# A Nanobody on the Flagellar Repressor FlbT

## How the starting design sits

What is the target, and what is known about the complex?

The target is FlbT, a repressor of flagellar biosynthesis, from an unclassified Methylobacterium; the sequence shown may be one domain of it. The binder is a nanobody, a single antibody domain that usually grips its target with three loops: CDR1, CDR2 and CDR3. Everything here is computed, not measured: the structures are modelled, and each change in binding is a structure prediction model's own judgement of that variant's interface. Residues are numbered sequentially along each chain.

Target sequence: MPLRLTIKPQERLIINGAILRNGGSHTISLIVETQCQFLRESELVNESEADTPCKKICLTLQVLHLSEDPTEVTNLFFAQAVEVMRLLPSSAPFLLQIQEHLAAEQTYAAIKVGKQLMFHERDMLGSRKSSSAA

Starting binder sequence: QVQLQESGGGLVQPGGSLRLSCAASGRIFFIKEMSWFRQAPGKEREFVAVAYRSGGRTFYADSVQGRFTVSRDDAKNTVYLQMNSLKPEDTAVYYCAIHFLTYSGSDYEYWGQGTQVTVSA

Where does the starting design touch the target?

In the model, CDR1 lies along target helices. Binder R27 forms a salt bridge with target E47, F29 nestles among L59, T60, V63, V73 and L76, and F30 and K32 both lean on E72. From CDR3, Y103 packs against E47 and L59, while S104 meets I14 on a target strand. This design is the first reference, and each mutant is compared with the reference of its moment.

## The CDR3 tip, near I14 and V63

Is the S104L mutant worse at binding than the reference?

Prediction: No, it's better. S104 touches only I14 on the target, whereas L104 reaches I14, I19 and L44. The backbone of neighboring Y103 also gains a hydrogen bond to target Q62. A likely reason is that leucine's larger, oily side chain suits these hydrophobic residues better than small, polar serine. S104L is kept and becomes the reference.

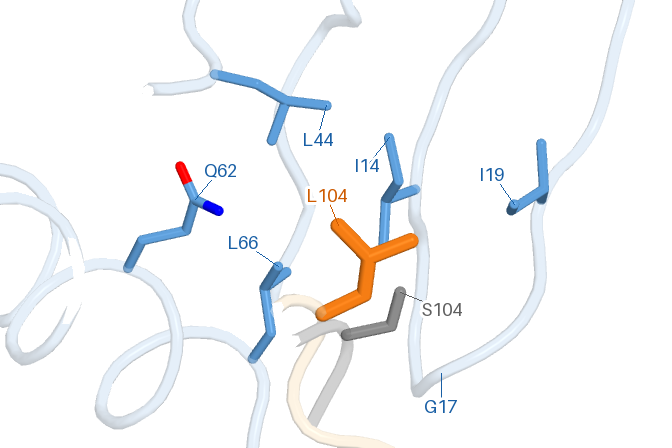
Close-up of S104L, with the old side chain in gray, the new one in orange and target residues, including I14, I19 and L44, in blue. Here and below, any dashes link polar atoms that lie close in one sampled model; the description keeps to bonds found in a majority of the models.

How does the T102I+L104I mutant bind the target compared with the reference?

Prediction: It binds far more weakly. In the reference, T102 only grazes target V63, while L104 covers I14, I19 and L44. The model finds no trustworthy placement for the mutant, so its new contacts can't be described. Isoleucine is about as oily as leucine but branches closer to the backbone, so shape may matter here; the pair doesn't show which replacement does the harm. The reference stays.

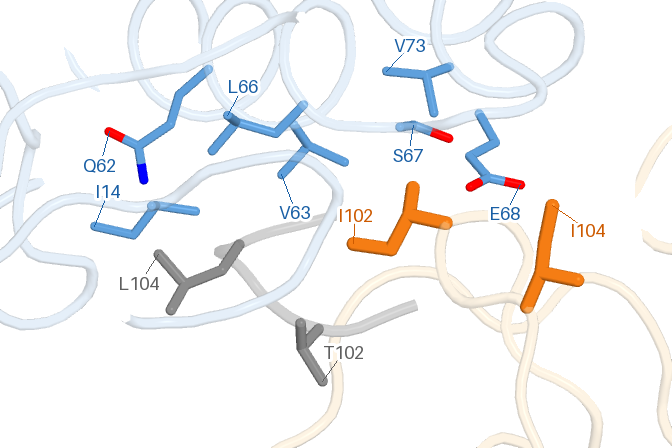
Close-up of T102I+L104I, with the mutant laid onto the earlier design's pose near target residues I14, V63 and S67.

## CDR1 by E72 and E47, CDR3 by S67

Does the F30Y+K32R mutant lose affinity for the target?

Prediction: No, it gains affinity. F30 packs on target E72 and V73; Y30 keeps the contact with E72, adds a hydrogen bond to it, and touches L76. K32 merely rests on E72, while R32 forms a salt bridge with it and its side chain hydrogen-bonds to the backbone of D69. The new polar contacts plausibly outweigh two losses in CDR3: L104's contact with I19 and S106's hydrogen bond to the backbone of G17. The two replacements came together, so neither earns the credit alone. Both are kept in the new reference.

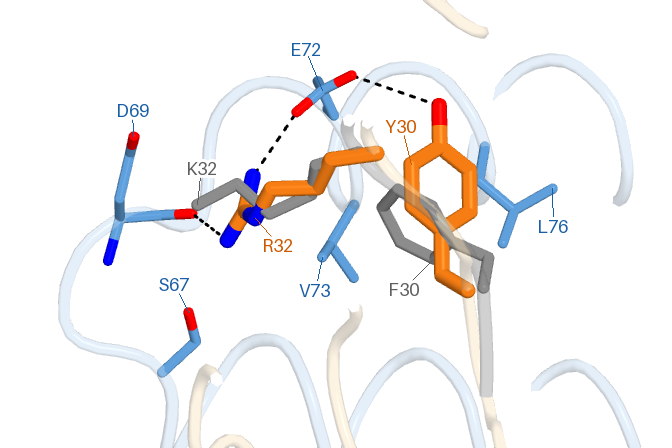
Close-up of F30Y+K32R beside target residues D69, E72, V73 and L76.

Judge the T102V+G105R mutant: does binding to the target drop?

Prediction: Yes, it drops a long way. T102 brushes target V63, and G105 passes close to V63, L66, S67 and E68 without settling firmly on any of them. The mutant has no reliable modelled pose. Glycine has no side chain and arginine has a long one, so crowding at 105 is a reasonable suspicion, though T102V could contribute. The reference is unchanged.

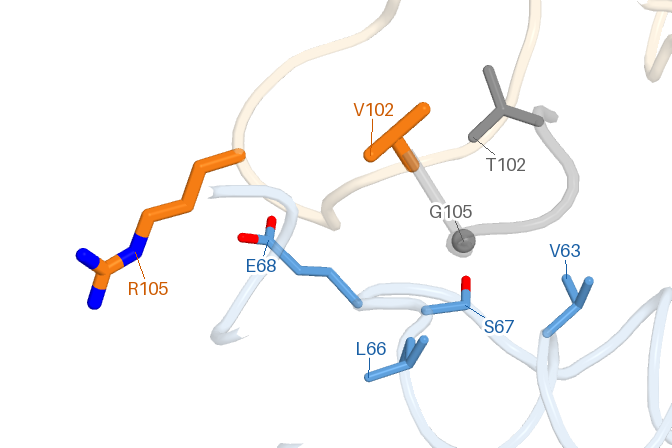
Close-up of T102V+G105R, with the mutant laid onto the earlier design's pose near target residues V63, L66, S67 and E68.

If R27K+F29W went into the binder, would the complex with the target be more or less stable?

Prediction: Much less stable. R27 holds target E47 through a salt bridge, and F29 sits among L59, T60, V63 and L76. With both replaced, the model can't place the binder with confidence. Lysine keeps the positive charge, so lost charge doesn't explain the result; tryptophan's greater bulk may be hard to fit where phenylalanine sits. The pair leaves that unproven, and the reference stays.

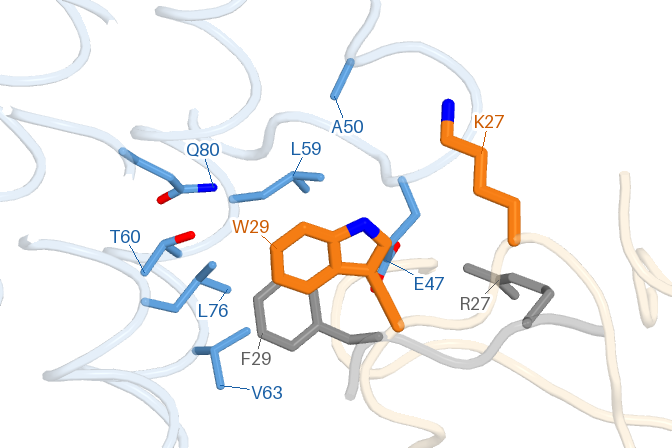
Close-up of R27K+F29W near target residues E47, L59, T60, V63 and L76.

## CDR2 by E72, and CDR1 again

Is the Y52R+S54A mutant worse at binding than the reference?

Prediction: No, it's better. Position 52 has no lasting contact with the target before or after the replacement, and position 54 packs on target E72 as either serine or alanine. Elsewhere, L104 regains its contact with I19, while R32 no longer packs on E72 but keeps its salt bridge there. These small shifts don't clearly explain the gain, and the two replacements can't be separated. Both are carried into the new reference.

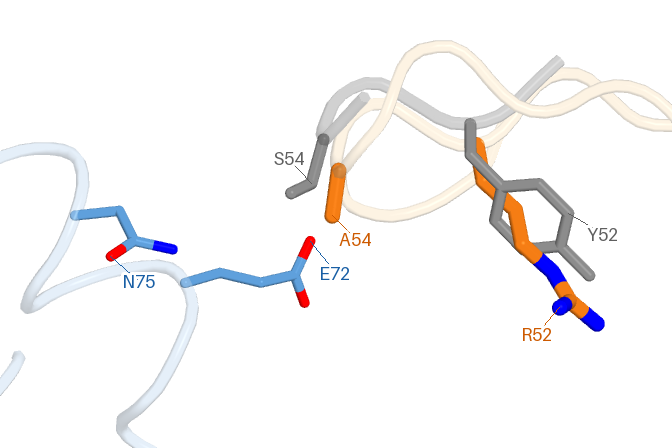
Close-up of Y52R+S54A near target residues E72 and N75.

How does the R27K+F29H mutant bind the target compared with the reference?

Prediction: It binds far more weakly. The contacts at stake are R27's salt bridge with target E47 and F29's packing on L59, T60, V63 and L76. No dependable pose emerges for the mutant. Histidine is aromatic but smaller and more polar than phenylalanine, which may suit this largely oily patch poorly. Because R27K is present too, the fault can't be assigned. The reference stays.

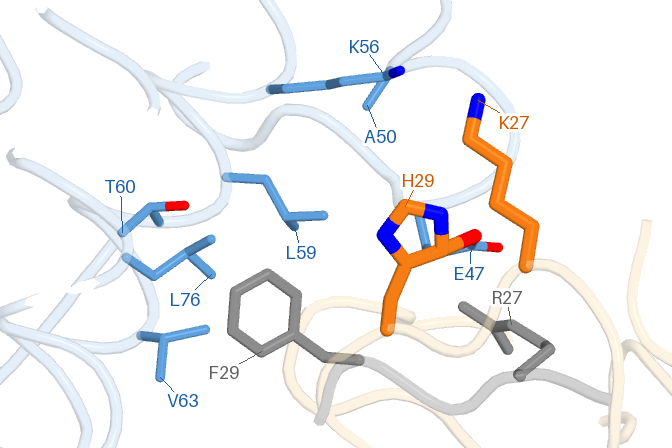
Close-up of R27K+F29H near target residues E47, L59, T60, V63 and L76.

## CDR1 and CDR3 across the shared surface

Does the Y30M+Y103G+L104Q+S106N mutant lose affinity for the target?

Prediction: Yes, a great deal of affinity is lost. M30 packs on target E72, V73 and L76 but gives up tyrosine's hydrogen bond to E72. G103 keeps backbone hydrogen bonds, now to E47 and Q62, yet loses the ring that packed on E47 and L59. Q104 holds on to I14 but not I19 or L44, and position 106 only skims G17 either way. F29 gains V73, and A54's backbone gains a hydrogen bond to E72. Losing the aromatic ring at 103 and the oily side chain at 104 probably costs more than these gains return, though four replacements are entangled. The reference stays.

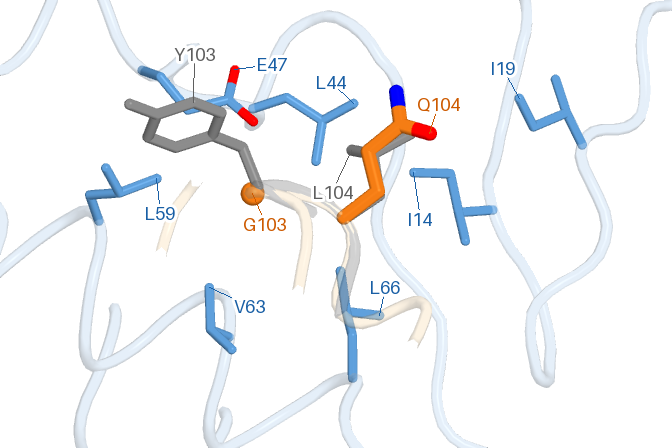
Close-up of Y103G and L104Q near target residues I14, I19, L44, E47 and L59.

Judge the R27S+F29K mutant: does binding to the target drop?

Prediction: Yes, it drops sharply. R27 pairs with target E47, and F29 packs on L59, T60, V63 and L76. The model offers no convincing pose for the mutant. Serine has no charge with which to keep the salt bridge, and lysine brings a charge to a mostly oily patch, so both replacements are plausible culprits. Neither was tried alone, and the reference stands.

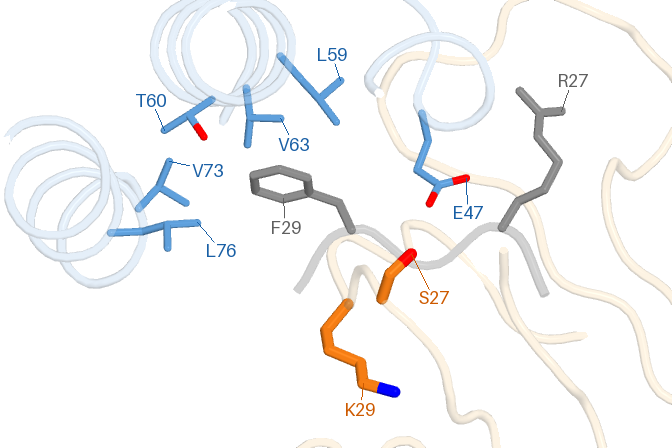
Close-up of R27S+F29K near target residues E47, L59, T60, V63 and L76.

If R32Y+G105A went into the binder, would the complex with the target be more or less stable?

Prediction: Much less stable. R32 forms a salt bridge with target E72, and its side chain hydrogen-bonds to the backbone of D69. G105 runs lightly past V63, L66, S67 and E68. The mutant's placement is too uncertain to read. Tyrosine is uncharged at neutral pH and can't replace the salt bridge, which may account for part of the loss; the share due to G105A is unknown. The reference remains.

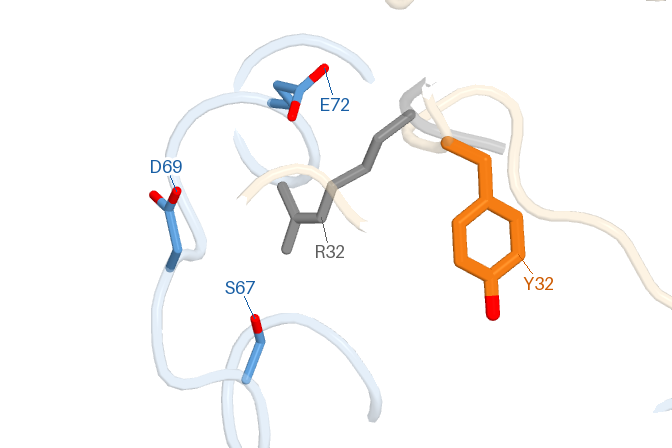
Close-up of R32Y, with the mutant laid onto the earlier design's pose near target residues S67, D69 and E72.

Is the L104F+S106V mutant worse at binding than the reference?

Prediction: No, they're comparable. F104 touches the same target residues as L104: I14, I19 and L44. V106 packs on G17, which S106 only grazes. Phenylalanine is also large and oily, which probably lets it stand in for leucine here. The added contact at G17 brings no predicted gain. With no improvement, the mutant is set aside and the reference stays.

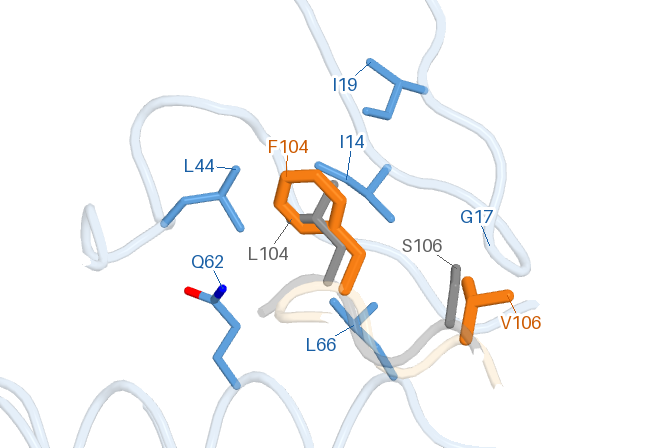
Close-up of L104F+S106V near target residues I14, G17, I19 and L44.

How does the R32N+L104I mutant bind the target compared with the reference?

Prediction: It binds far more weakly. R32 holds target E72 and the backbone of D69, while L104 covers I14, I19 and L44. Once both are replaced, no pose can be trusted. Asparagine is polar but uncharged, so the salt bridge with E72 can't survive, a likely part of the loss. Isoleucine at 104 may add to it, but the pair doesn't say. The reference stays.

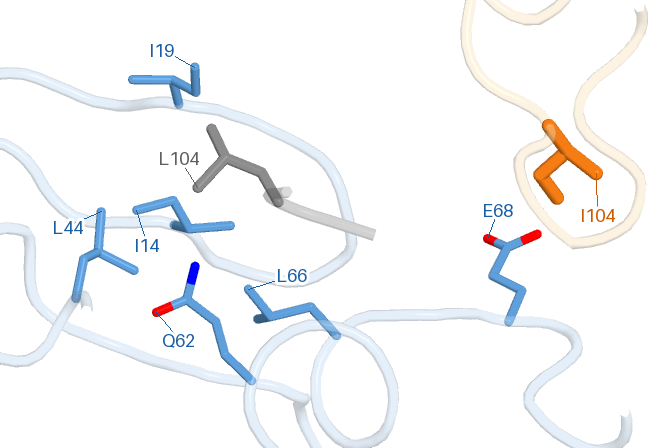
Close-up of L104I, with the mutant laid onto the earlier design's pose near target residues I14, I19 and L44.

Does the R32K+G105I mutant lose affinity for the target?

Prediction: Yes, much of the affinity is lost. The reference has R32 bound to target E72 and the backbone of D69, with G105 skirting V63, L66, S67 and E68. The mutant has no pose worth interpreting. Lysine keeps the positive charge, so lost charge isn't the explanation; isoleucine's bulk in place of glycine is a plausible one. That remains an inference, since the replacements came together. The reference stays.

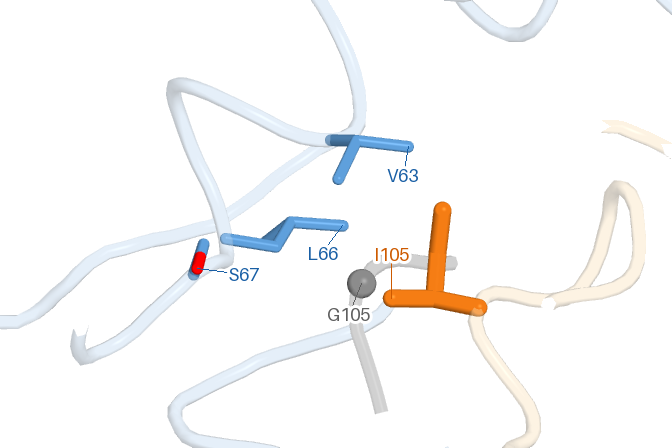
Close-up of G105I near target residues V63, L66 and S67.

## CDR2 and CDR3 positions off the contact surface

Judge the R57S+H99K+Y108H+E109T mutant: does binding to the target drop?

Prediction: No, it climbs. R57 in CDR2 and H99, Y108 and E109 in CDR3 have no lasting contact with the target, and neither do their replacements. The one listed change is a loss: F29 no longer packs on target L59. The contacts therefore don't explain the improvement, and nothing shows which of the four replacements matters. All four are kept in the new reference.

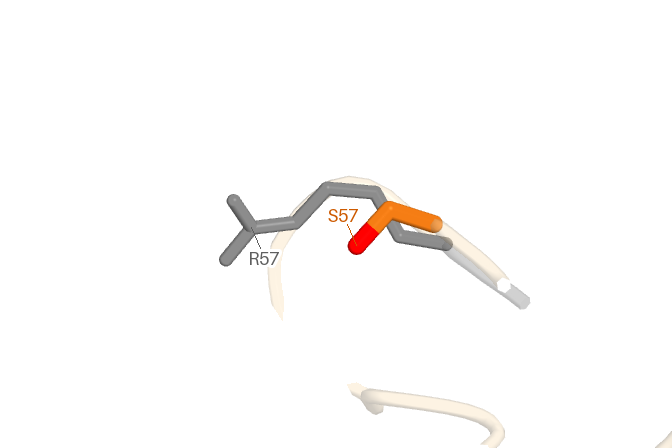
Close-up of R57S, where no target residue is close enough to be drawn.

## The three loops around E72 and I14

If Y30P+L101F went into the binder, would the complex with the target be more or less stable?

Prediction: Much less stable. Y30 packs on target E72, and L101 lightly touches V63, S67 and V73. The model can't settle the mutant into a believable pose. Proline lacks tyrosine's aromatic ring and restricts the backbone, which could disturb CDR1, but L101F may also play a part. The reference stays.

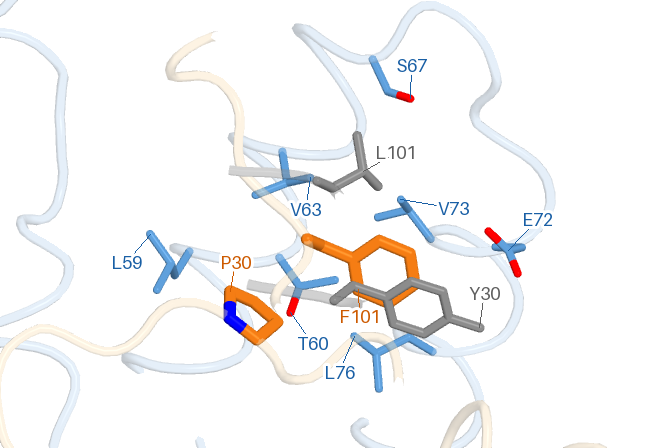
Close-up of Y30P+L101F near target residues V63, S67, E72, V73 and L76.

Is the Y30F+R32K+A54S+L104S mutant worse at binding than the reference?

Prediction: Yes, far worse. The whole pose shifts. F30 moves onto target L59, V63 and L76, while K32 has no lasting contact in place of R32's links to E72 and D69. S54 just grazes E72, and S104 loses I14 and L44, keeping only a light touch on I19 and G17. Y103's backbone hydrogen bond to Q62 disappears too. Small, polar serine probably serves the oily patch at 104 poorly, but the four effects can't be separated. The reference stays.

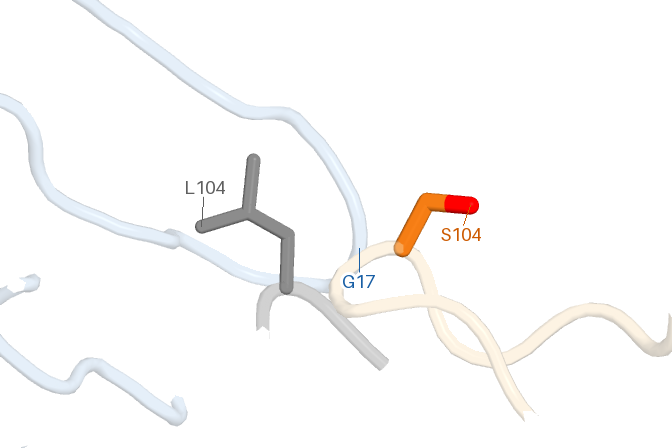
Close-up of L104S beside target residue G17, with the old binder laid onto the new pose.

## The final interface

Which design is the overall best?

It is the R57S+H99K+Y108H+E109T mutant, which also carries S104L, F30Y+K32R and Y52R+S54A. It is predicted to bind far more strongly than the starting design, with a confident modelled interface.

Final binder sequence: QVQLQESGGGLVQPGGSLRLSCAASGRIFYIREMSWFRQAPGKEREFVAVARRAGGSTFYADSVQGRFTVSRDDAKNTVYLQMNSLKPEDTAVYYCAIKFLTYLGSDHTYWGQGTQVTVSA

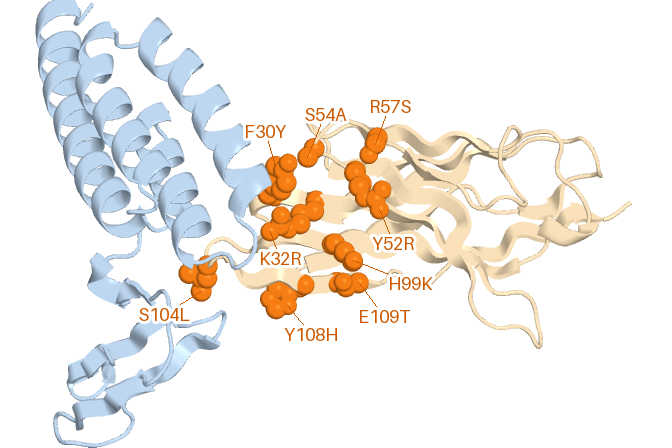
The whole final complex, with the target in pale blue, the binder in pale orange and the side chains that differ from the start as orange spheres.

What does this target want from a binder?

The predictions favor a large, oily side chain at 104 to cover target I14, I19 and L44. Leucine does this best, and phenylalanine matches it when paired with S106V. Serine is weaker, glutamine appears only in a failed combination, and isoleucine fails in both of its pairings.

In CDR1, they favor R27 facing E47 and F29 packed among T60, V63 and L76. Every mutant that changes these two fares far worse, but they always change together, so their separate worth is unknown. Y30 against E72 and R32 bound to E72 and the backbone of D69 also look valuable. They arrived as a pair, and later replacements at either position come only in losing combinations.

In CDR3, keeping Y103 is prudent for its packing on E47 and L59, though its only replacement was one of four. Glycine at 105 looks worth protecting: arginine, alanine and isoleucine all appear in mutants that fare far worse, each with a partner that may share the blame. At 54, alanine serves well beside E72.

What is best avoided? The predictions weigh against small or polar side chains at 104, uncharged ones at 32, and added bulk at 105. They also suggest that positions without direct contact can matter, for reasons the contacts don't reveal.